# Edits to a nanobody against a bacterial response regulator

The target is a response regulator from Bacteria, and the binder is a nanobody; each chain is numbered sequentially from its first residue. Every structure, contact and binding effect described here was computed, not measured.

Target sequence: MSEKKLVLIVEDEPDVSSFLTILLEDNGFTTDIAGNGREGMEQAAKLHPDLITLDISMPEESGLKMYKLLKENDDLKDIPVAVVTGITPEFKRFIEQHRKLPAPEAYFEKPIDKAEFIDTAKELTGQKS

Starting nanobody: QVQLVESGGGLVQAGGSLRLSCAASGFTSDILMVYWYRQAPGKEREWVAAIILFIDLTRYADSVKGRFTISRDNAKNTVYLQMNSLKPEDTAVYYCNVRAELNEDGTVQYWGQGTQVTVSA

Modelled complex:
């Protein structure tokens, strides 16, 4: 009938990316994983996923750099971004310094609530509830 | 000292409305996020709605979308949950959860004691 929606998971910790993969695939999504922001940008451009989950707590500010690049890229800025982080004050400071950037479409502080995460992913991708 | 007070619960007939309040006092750091959860008898606590204050992002559980609205009053340091078109399955104790900045890289969570909402058929 309709094709499954694709979620690109950008996360450097294998336990977290595995958890998100299982959670999303059990709920009717397909997934791909990028281990850092550079790979994430390459995969976003290649795959044009329906949703990106982006861990901004990755080393070297890799996730924050990717967030900015996504939101400034005319071809990619319409892909919804769900921010996932264990360090909310850092993301708050980043957004305050970059007020011109659009806010993310979703925000999750680790540990995530599974029901909140899946409900949000379905809404942002348009997948049937 | 930090205090969270939920209020606004009560008994209402199906189709009715209630407005819950979560009033925060005694905070010395920024409040970053406010969540509403609920717990019905014999069930696990479930997420209802969230507001991420520094980006004005609101999210809702599927079961309440279009019926519930979260909002804030920064002058009173209060977050509200407007609940319209209430159904018997909305019956639960409602809790606010406030997540505040602890330090440059951390947050701390505070829970209210809850307010009962009962929706009769």

## M33A + G106D

It would seem that M33A + G106D left predicted affinity for the target lower. M33 sat in CDR1, where its side chain lay against T88, Y107 and E109 of the target. A33 kept no lasting contact with any of them. G106, in CDR3, had only grazed the target's P89, and D106 did no more. Elsewhere, the binder's Y35 lost its contact with the target's E116. Alanine offers far less hydrophobic surface than methionine, which probably contributed, although the two edits were not tested apart. The starting design remained the template.

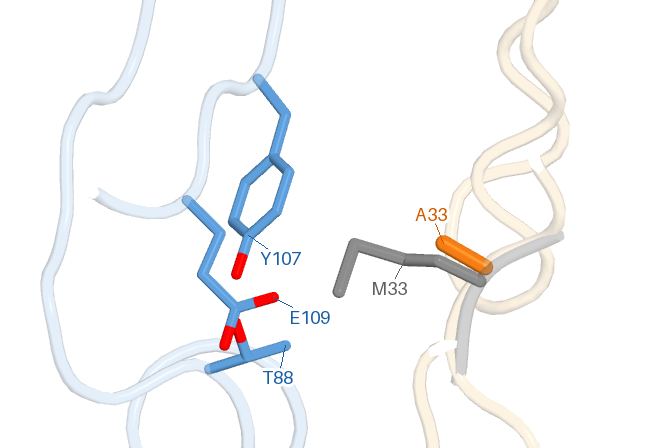
Close-up of M33A, with the old side chain in gray, the new one in orange and target residues T88, Y107 and E109 in blue. Dashes in these pictures mark polar contacts in a single prediction; some don't hold up in repeat predictions, and the text doesn't count them.

## Y35D + N103M

The Y35D + N103M variant was scored against the same template, and the predicted verdict was detrimental. Y35, in CDR1, had rested against the target's E116. D35 instead brought a negative charge close to that glutamate, also negative. N103, in CDR3, had made slight contact with P89 of the target, and M103 made none that lasted. Two further binder contacts disappeared: I55 with I95, and the salt bridge from D105 to R93. Repulsion between D35 and E116 is a likely part of the loss, but N103M may have added to it. Neither edit was carried forward.

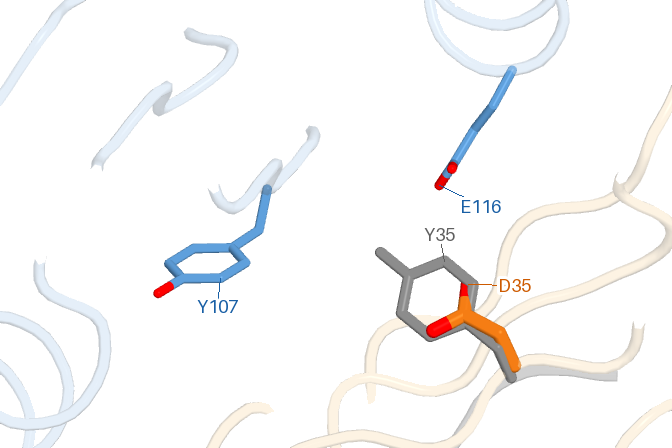
Close-up of Y35D, with target residues Y107 and E116.

## Y35F + R59N

Y35F + R59N made predicted binding much weaker. Y35F was the smaller change, removing only the hydroxyl group from the ring that touched the target's E116. R59, in CDR2, had formed a salt bridge with E123 of the target. N59 is polar but uncharged, so it could not have kept that salt bridge, and this may have been part of the cost. The model gave no trustworthy placement for the variant, so its new contacts could not be read, and the two effects could not be separated. The template was unchanged.

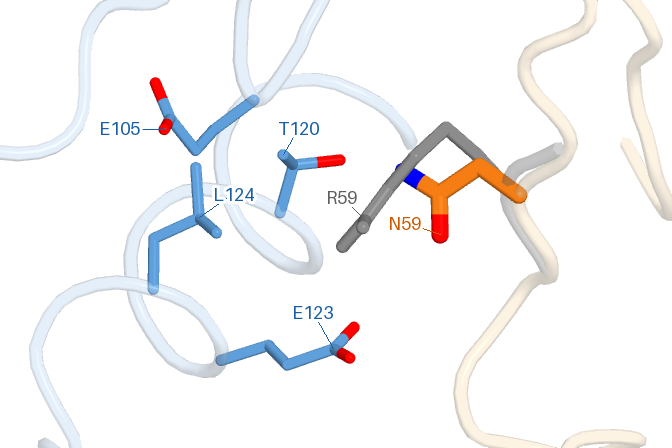
Close-up of R59N, the variant laid onto the earlier design's pose, with target residues E105, T120, E123 and L124.

## R59W + R99Y

In this model, R59W + R99Y appeared to leave the binder far worse at binding the target. Both edits replaced a positively charged arginine with an uncharged aromatic residue. R59, in CDR2, had been paired with the target's E123, and R99, in CDR3, with its E109. Neither tryptophan nor tyrosine can form a salt bridge, so losing both charge pairs at once is a plausible cause. No dependable complex was predicted, which left any new contacts unknown. The starting design was kept.

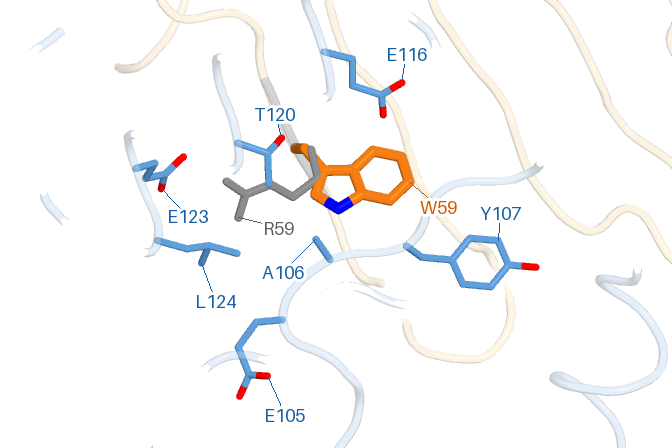
Close-up of R59W, the variant laid onto the earlier design's pose, with target residues E105, A106, Y107, E116, T120, E123 and L124.

## R99N + N103I

It would seem that R99N + N103I left predicted affinity for the target much lower. R99 again lost its positive charge, this time to a shorter, neutral side chain that could not maintain the salt bridge with the target's E109. N103, nearby in CDR3, had touched P89 only lightly, so I103 had little established contact to disturb. The lost charge pair is therefore the more obvious suspect, though only by inference, since the variant's pose was too uncertain to interpret. Neither edit entered the template.

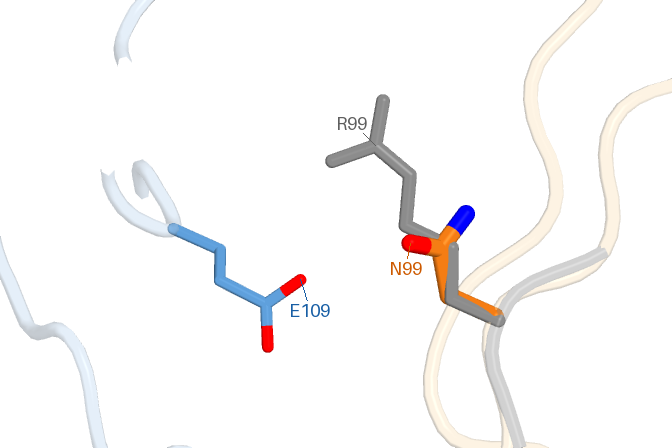
Close-up of R99N, the variant laid onto the earlier design's pose, with target residue E109.

## F54I + L57F

The F54I + L57F variant was assessed in the model, and the predicted verdict was strongly detrimental. Both positions belong to CDR2. F54 had spread over T88, F91, K92 and Y107 of the target, while L57 had lain against E105 and A106. The edits removed an aromatic ring at one position and introduced one at the other. Isoleucine is hydrophobic but lacks the flat ring of phenylalanine, which may have mattered on a surface containing F91 and Y107. Without a reliable pose, the share owed to each edit stayed open. The template did not change.

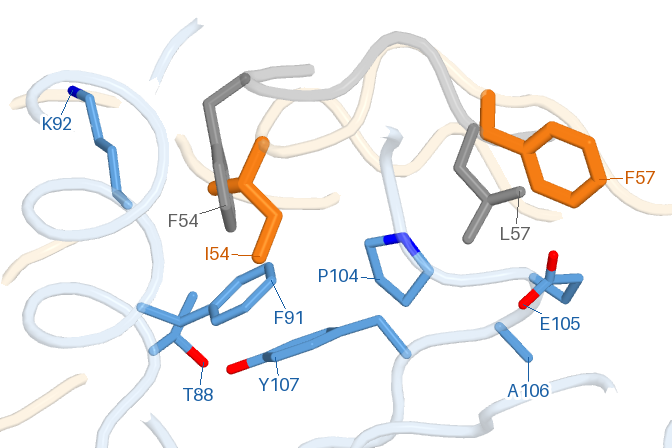
Close-up of F54I and L57F, with target residues T88, F91, K92, P104, E105, A106 and Y107.

## L57A + E101D

L57A + E101D made predicted binding weaker. L57 had covered the target's E105 and A106, and A57 held no stable contact with either. In CDR3, D101 still reached P89 of the target, as E101 had done. The rest of that loop fared less well: E104 and D105 both lost their links to R93, and T107 lost its contact with P89. The smaller hydrophobic side chain at position 57 offers one reason for the drop, but E101D could have unsettled CDR3, and the pair was not separated. The starting design stood.

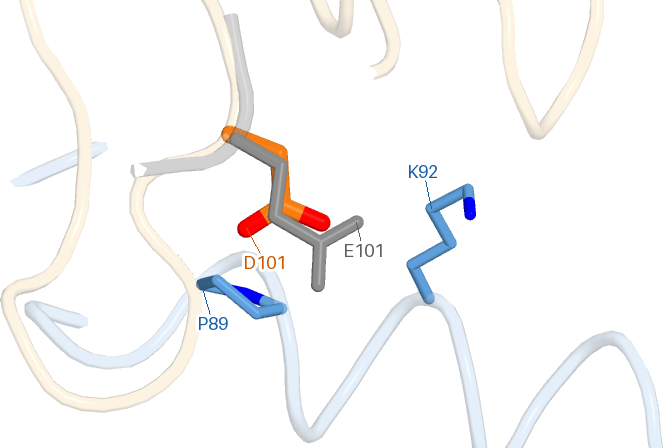
Close-up of E101D, with target residues P89 and K92.

## L32P + L57V + R99K

In this model, L32P + L57V + R99K appeared to leave the binder far worse at binding the target. L32, in CDR1, had contacted T88, P89 and K92 of the target. L57 had covered E105 and A106, and R99 had been paired with E109. Valine is a slightly smaller hydrophobic residue, and lysine keeps the positive charge, so those two edits were comparatively conservative. Proline restricts the backbone and may have disturbed CDR1. That remains a guess, because no credible complex was obtained and three edits were made together. None was retained.

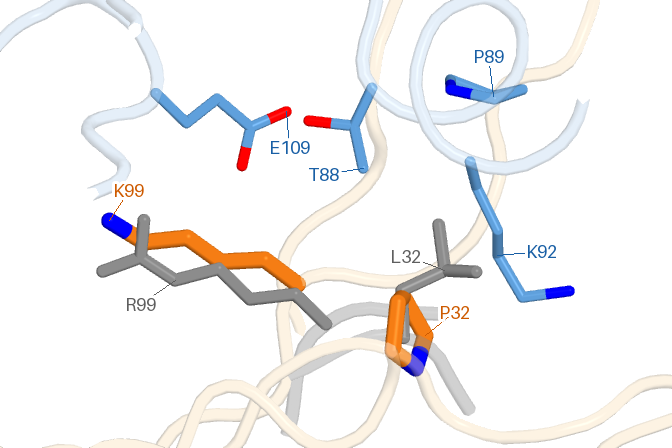
Close-up of L32P and R99K, with target residues T88, P89, K92 and E109.

## I55F + T107S

It would seem that I55F + T107S left predicted affinity for the target lower. I55, in CDR2, had touched I95, A103 and P104 of the target. F55 kept all three and added F91 and Y107. In CDR3, S107 preserved the hydrogen bond to E109 but lost the contacts that T107 had made against P89 and E109, consistent with the missing methyl group. The binder's W47 gained D113, while D30 no longer lay against K92. Since position 55 gained contacts overall, the contacts explain the result only in part. The template stayed as it was.

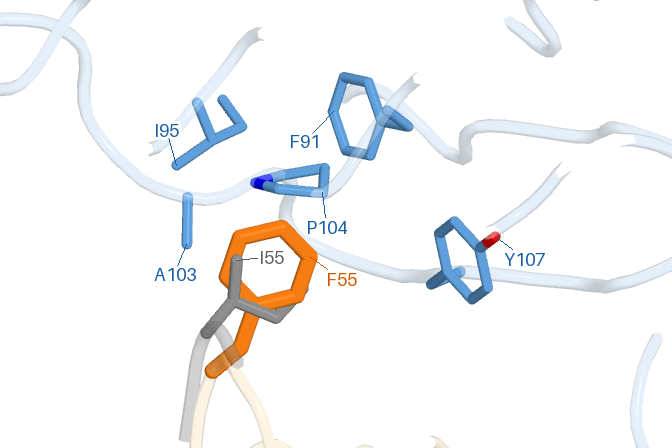
Close-up of I55F, with target residues F91, I95, A103, P104 and Y107.

## I55R + L57F

The I55R + L57F variant was scored, and the predicted verdict was heavily detrimental. At position 55, a hydrophobic side chain facing I95, A103 and P104 of the target gave way to a long, positively charged one. At position 57, the leucine beside E105 and A106 became a bulkier phenylalanine. Placing a charge among largely nonpolar neighbors is usually costly, which could account for some of the loss. The predicted pose was not sound enough to show where either new side chain went, and L57F may also have contributed. Both edits were dropped.

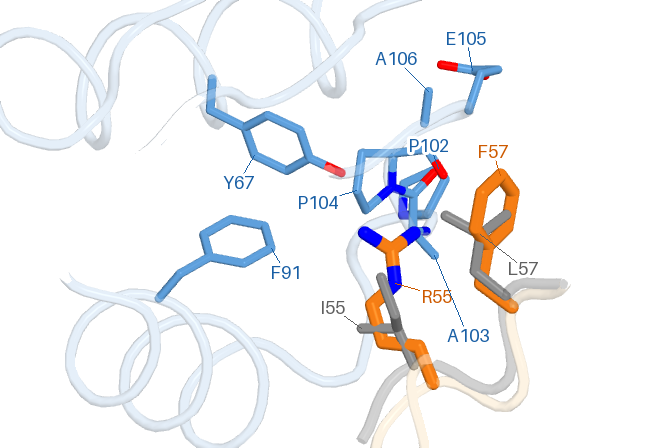
Close-up of I55R and L57F, the variant laid onto the earlier design's pose, with target residues Y67, F91, P102, A103, P104, E105 and A106.

## A50T + D105R

A50T + D105R made predicted binding stronger. A50, in CDR2, had barely met the target's E116, whereas T50 formed a hydrogen bond with it. D105, in CDR3, had held a salt bridge with R93. R105 gave that up and made only slight contact with I87. Elsewhere, the binder's R59 gained a hydrogen bond to the backbone of E105, while D62 lost its packing against D119. The new hydrogen bonds may have outweighed the lost salt bridge, but the edits were not isolated. Both were carried forward, and this variant became the template.

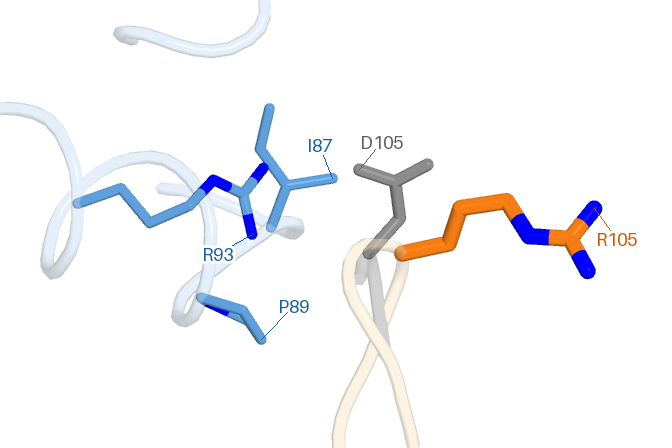
Close-up of D105R, with target residues I87, P89 and R93.

## M33A + F54P + R59Y

In this model, M33A + F54P + R59Y appeared to leave the binder far worse at binding the target. The edits cut back the methionine against T88, Y107 and E109, removed the aromatic ring over T88, F91, K92 and Y107, and took the charge from position 59. In the new template, R59 had bonded to the backbone of the target's E105, touched T120 and formed a salt bridge with E123. Losing hydrophobic surface at two positions is a reasonable partial explanation. With three edits and no usable pose, it could not be refined. The A50T + D105R design remained the template.

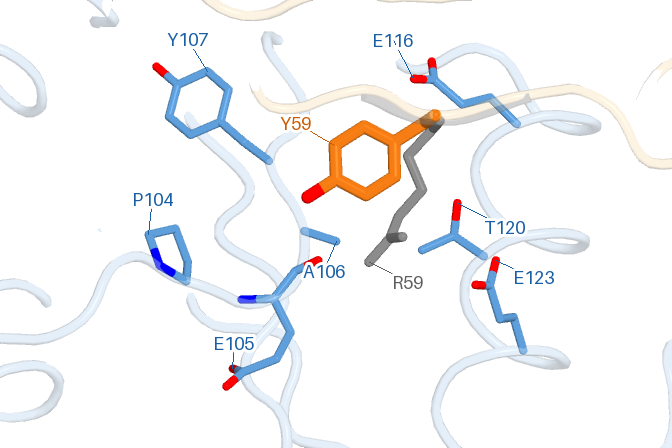
Close-up of R59Y, the variant laid onto the earlier design's pose, with target residues P104, E105, A106, Y107, E116, T120 and E123.

## I55Y + R59F

It would seem that I55Y + R59F left predicted affinity for the target much lower. I55 had met I95, A103 and P104 of the target, and tyrosine put a larger, partly polar ring in its place. R59 had contacted E105, T120 and E123, and phenylalanine can neither carry charge nor form a side-chain hydrogen bond. The loss of those polar interactions probably hurt, though I55Y could have done so too. The complex was not modelled reliably enough to tell. The template was retained.

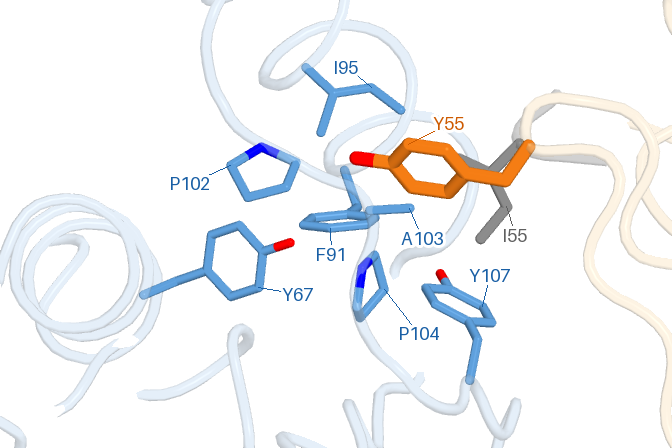
Close-up of I55Y, with target residues Y67, F91, I95, P102, A103, P104 and Y107.

## F54W + L57F

The F54W + L57F variant was evaluated in the model, and the predicted verdict was detrimental. W54 kept every target contact of F54, namely T88, F91, K92 and Y107, and added I95. F57 still lay against E105 and A106. The binder's E104 even gained a backbone hydrogen bond with E90 and packing against R93, while I55 lost P104. These contacts do not explain the decline. Both new side chains were larger than the old ones, so crowding is possible but was not demonstrated. Neither edit was kept.

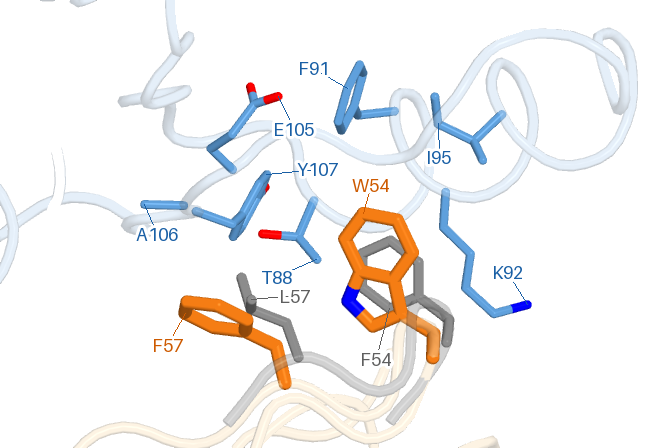
Close-up of F54W and L57F, with target residues T88, F91, K92, I95, E105, A106 and Y107.

## I55L + E104P

I55L + E104P made predicted binding stronger. L55 kept the target's I95 and P104, gave up A103, and reached F91 and Y107. In CDR3, P104 preserved the backbone hydrogen bond to R93 that E104 had made. Leucine is similar in size to isoleucine and equally nonpolar, so it suited these neighbors. However, F55 had reached the same residues in a variant predicted to be worse, so the contacts alone do not settle the matter. The contribution of E104P is also unknown. Both edits joined the template.

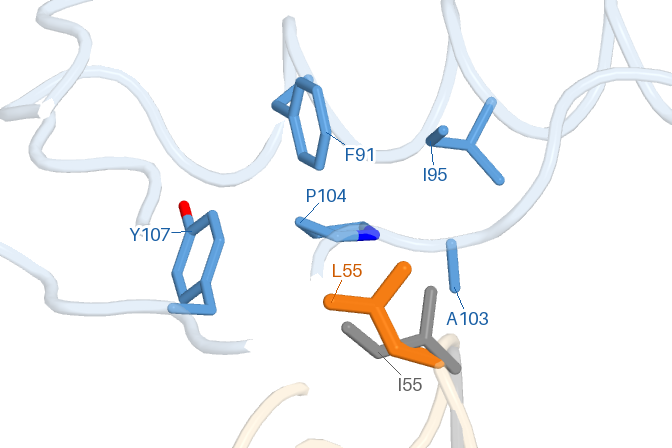
Close-up of I55L, with target residues F91, I95, A103, P104 and Y107.

## D30S + M33I + R59H

In this model, D30S + M33I + R59H appeared to leave the binder better at binding the target. S30 gave up the salt bridge with the target's K92, and I33 kept Y107 but not T88 or E109. H59 lost E105 but lay against A106, Y107, F108, E116 and T120, with hydrogen bonds to E116 and the backbone of Y107. W47 gained D113 and R99 packed against E109, whereas T107 lost E109. The broader set of contacts at H59 is the likeliest source of the gain, though no variant isolated it. All three edits were carried forward.

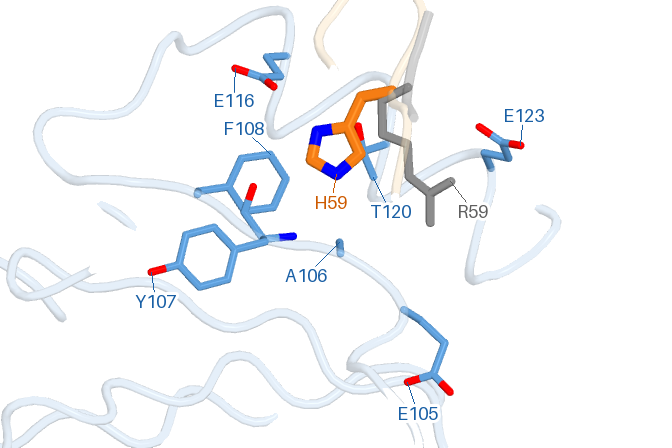
Close-up of R59H, with target residues E105, A106, Y107, F108, E116, T120 and E123.

## I33K + F54N + R105G

It would seem that I33K + F54N + R105G left predicted affinity for the target much lower. I33 had rested on the target's Y107, and F54 on T88, F91, K92 and Y107. R105, carried in the template, had by then packed against I87 and formed a salt bridge with E90. The edits placed a charge at the first position, a small polar group at the second and no side chain at the third. Losing nonpolar surface and a charge pair together fits the result, but no firm pose was available to divide the blame. The template was unaltered.

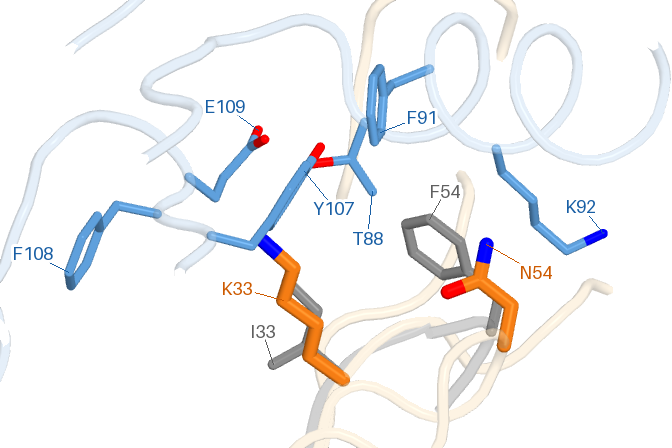
Close-up of I33K and F54N, the variant laid onto the earlier design's pose, with target residues T88, F91, K92, Y107, F108 and E109.

## S30R + I52M

The S30R + I52M variant was scored, and the predicted verdict was severely detrimental. S30 had only brushed the target's K92. R30 packed against it, bringing two positive charges together. In CDR2, M52 still touched Y107, as I52 had. The binder's H59 lost its hydrogen bond to the backbone of Y107, and P104 lost its backbone hydrogen bond to R93. Charge repulsion at K92 is a plausible contributor, although I52M was not tested alone. Neither edit was accepted.

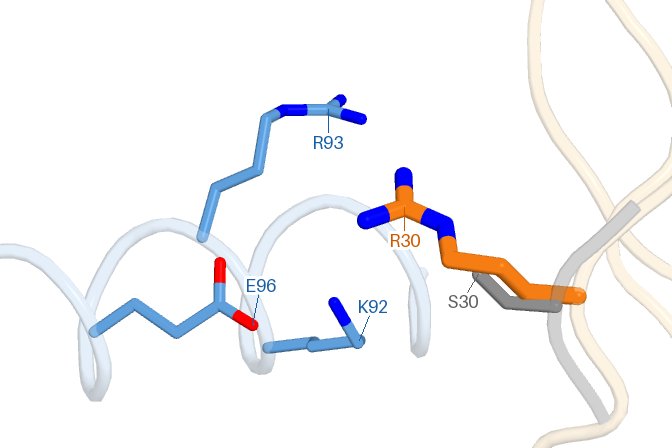
Close-up of S30R, with target residues K92, R93 and E96.

## The final design

The best design was therefore the D30S + M33I + R59H variant, which also carried A50T, D105R, I55L and E104P. It was predicted to bind far better than the starting nanobody, and its modelled interface was confident.

Final nanobody: QVQLVESGGGLVQAGGSLRLSCAASGFTSSILIVYWYRQAPGKEREWVATIILFLDLTHYADSVKGRFTISRDNAKNTVYLQMNSLKPEDTAVYYCNVRAELNPRGTVQYWGQGTQVTVSA

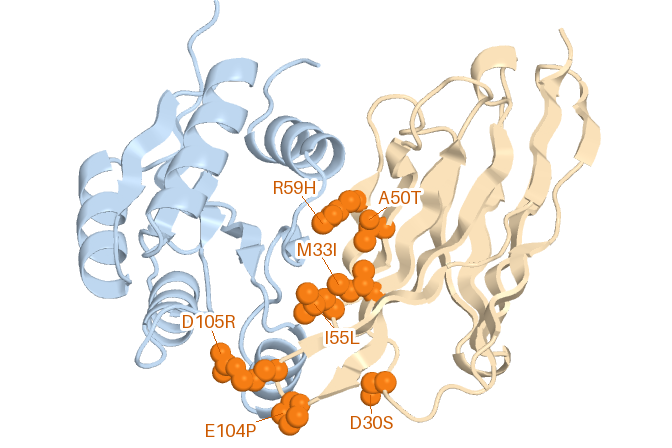
The whole final complex, with the target in pale blue, the binder in pale orange and the side chains that differ from the start as orange spheres.

## What this target wants from a binder

The predictions favor a nonpolar core in CDR1 and CDR2, facing T88, F91, I95, P104 and Y107 of the target. Position 54 calls for an aromatic residue, with phenylalanine the best supported: isoleucine, proline and asparagine all appeared in much weaker variants, and tryptophan in a weaker one. Position 55 favors a compact aliphatic residue, leucine in the final design, over arginine or a larger ring. Position 57 is best left as leucine, since alanine, valine and phenylalanine brought no gain. Position 33 suits methionine or isoleucine better than alanine or lysine.

Around that core, the target's acidic residues reward polar or positively charged partners. R99 should stay opposite E109, as even lysine appeared only in a much weaker variant. At position 59, histidine is favored; arginine served the earlier templates, but asparagine and the aromatic replacements tried there did not help. T50 suits E116, and R105 can pair with E90. A negative charge at position 35, near E116, is best avoided, as is a positive one at position 30, near K92.

These lessons keep a shared doubt. Every variant combined edits, so the evidence at any one position is suggestive, strongest where several different replacements pointed the same way.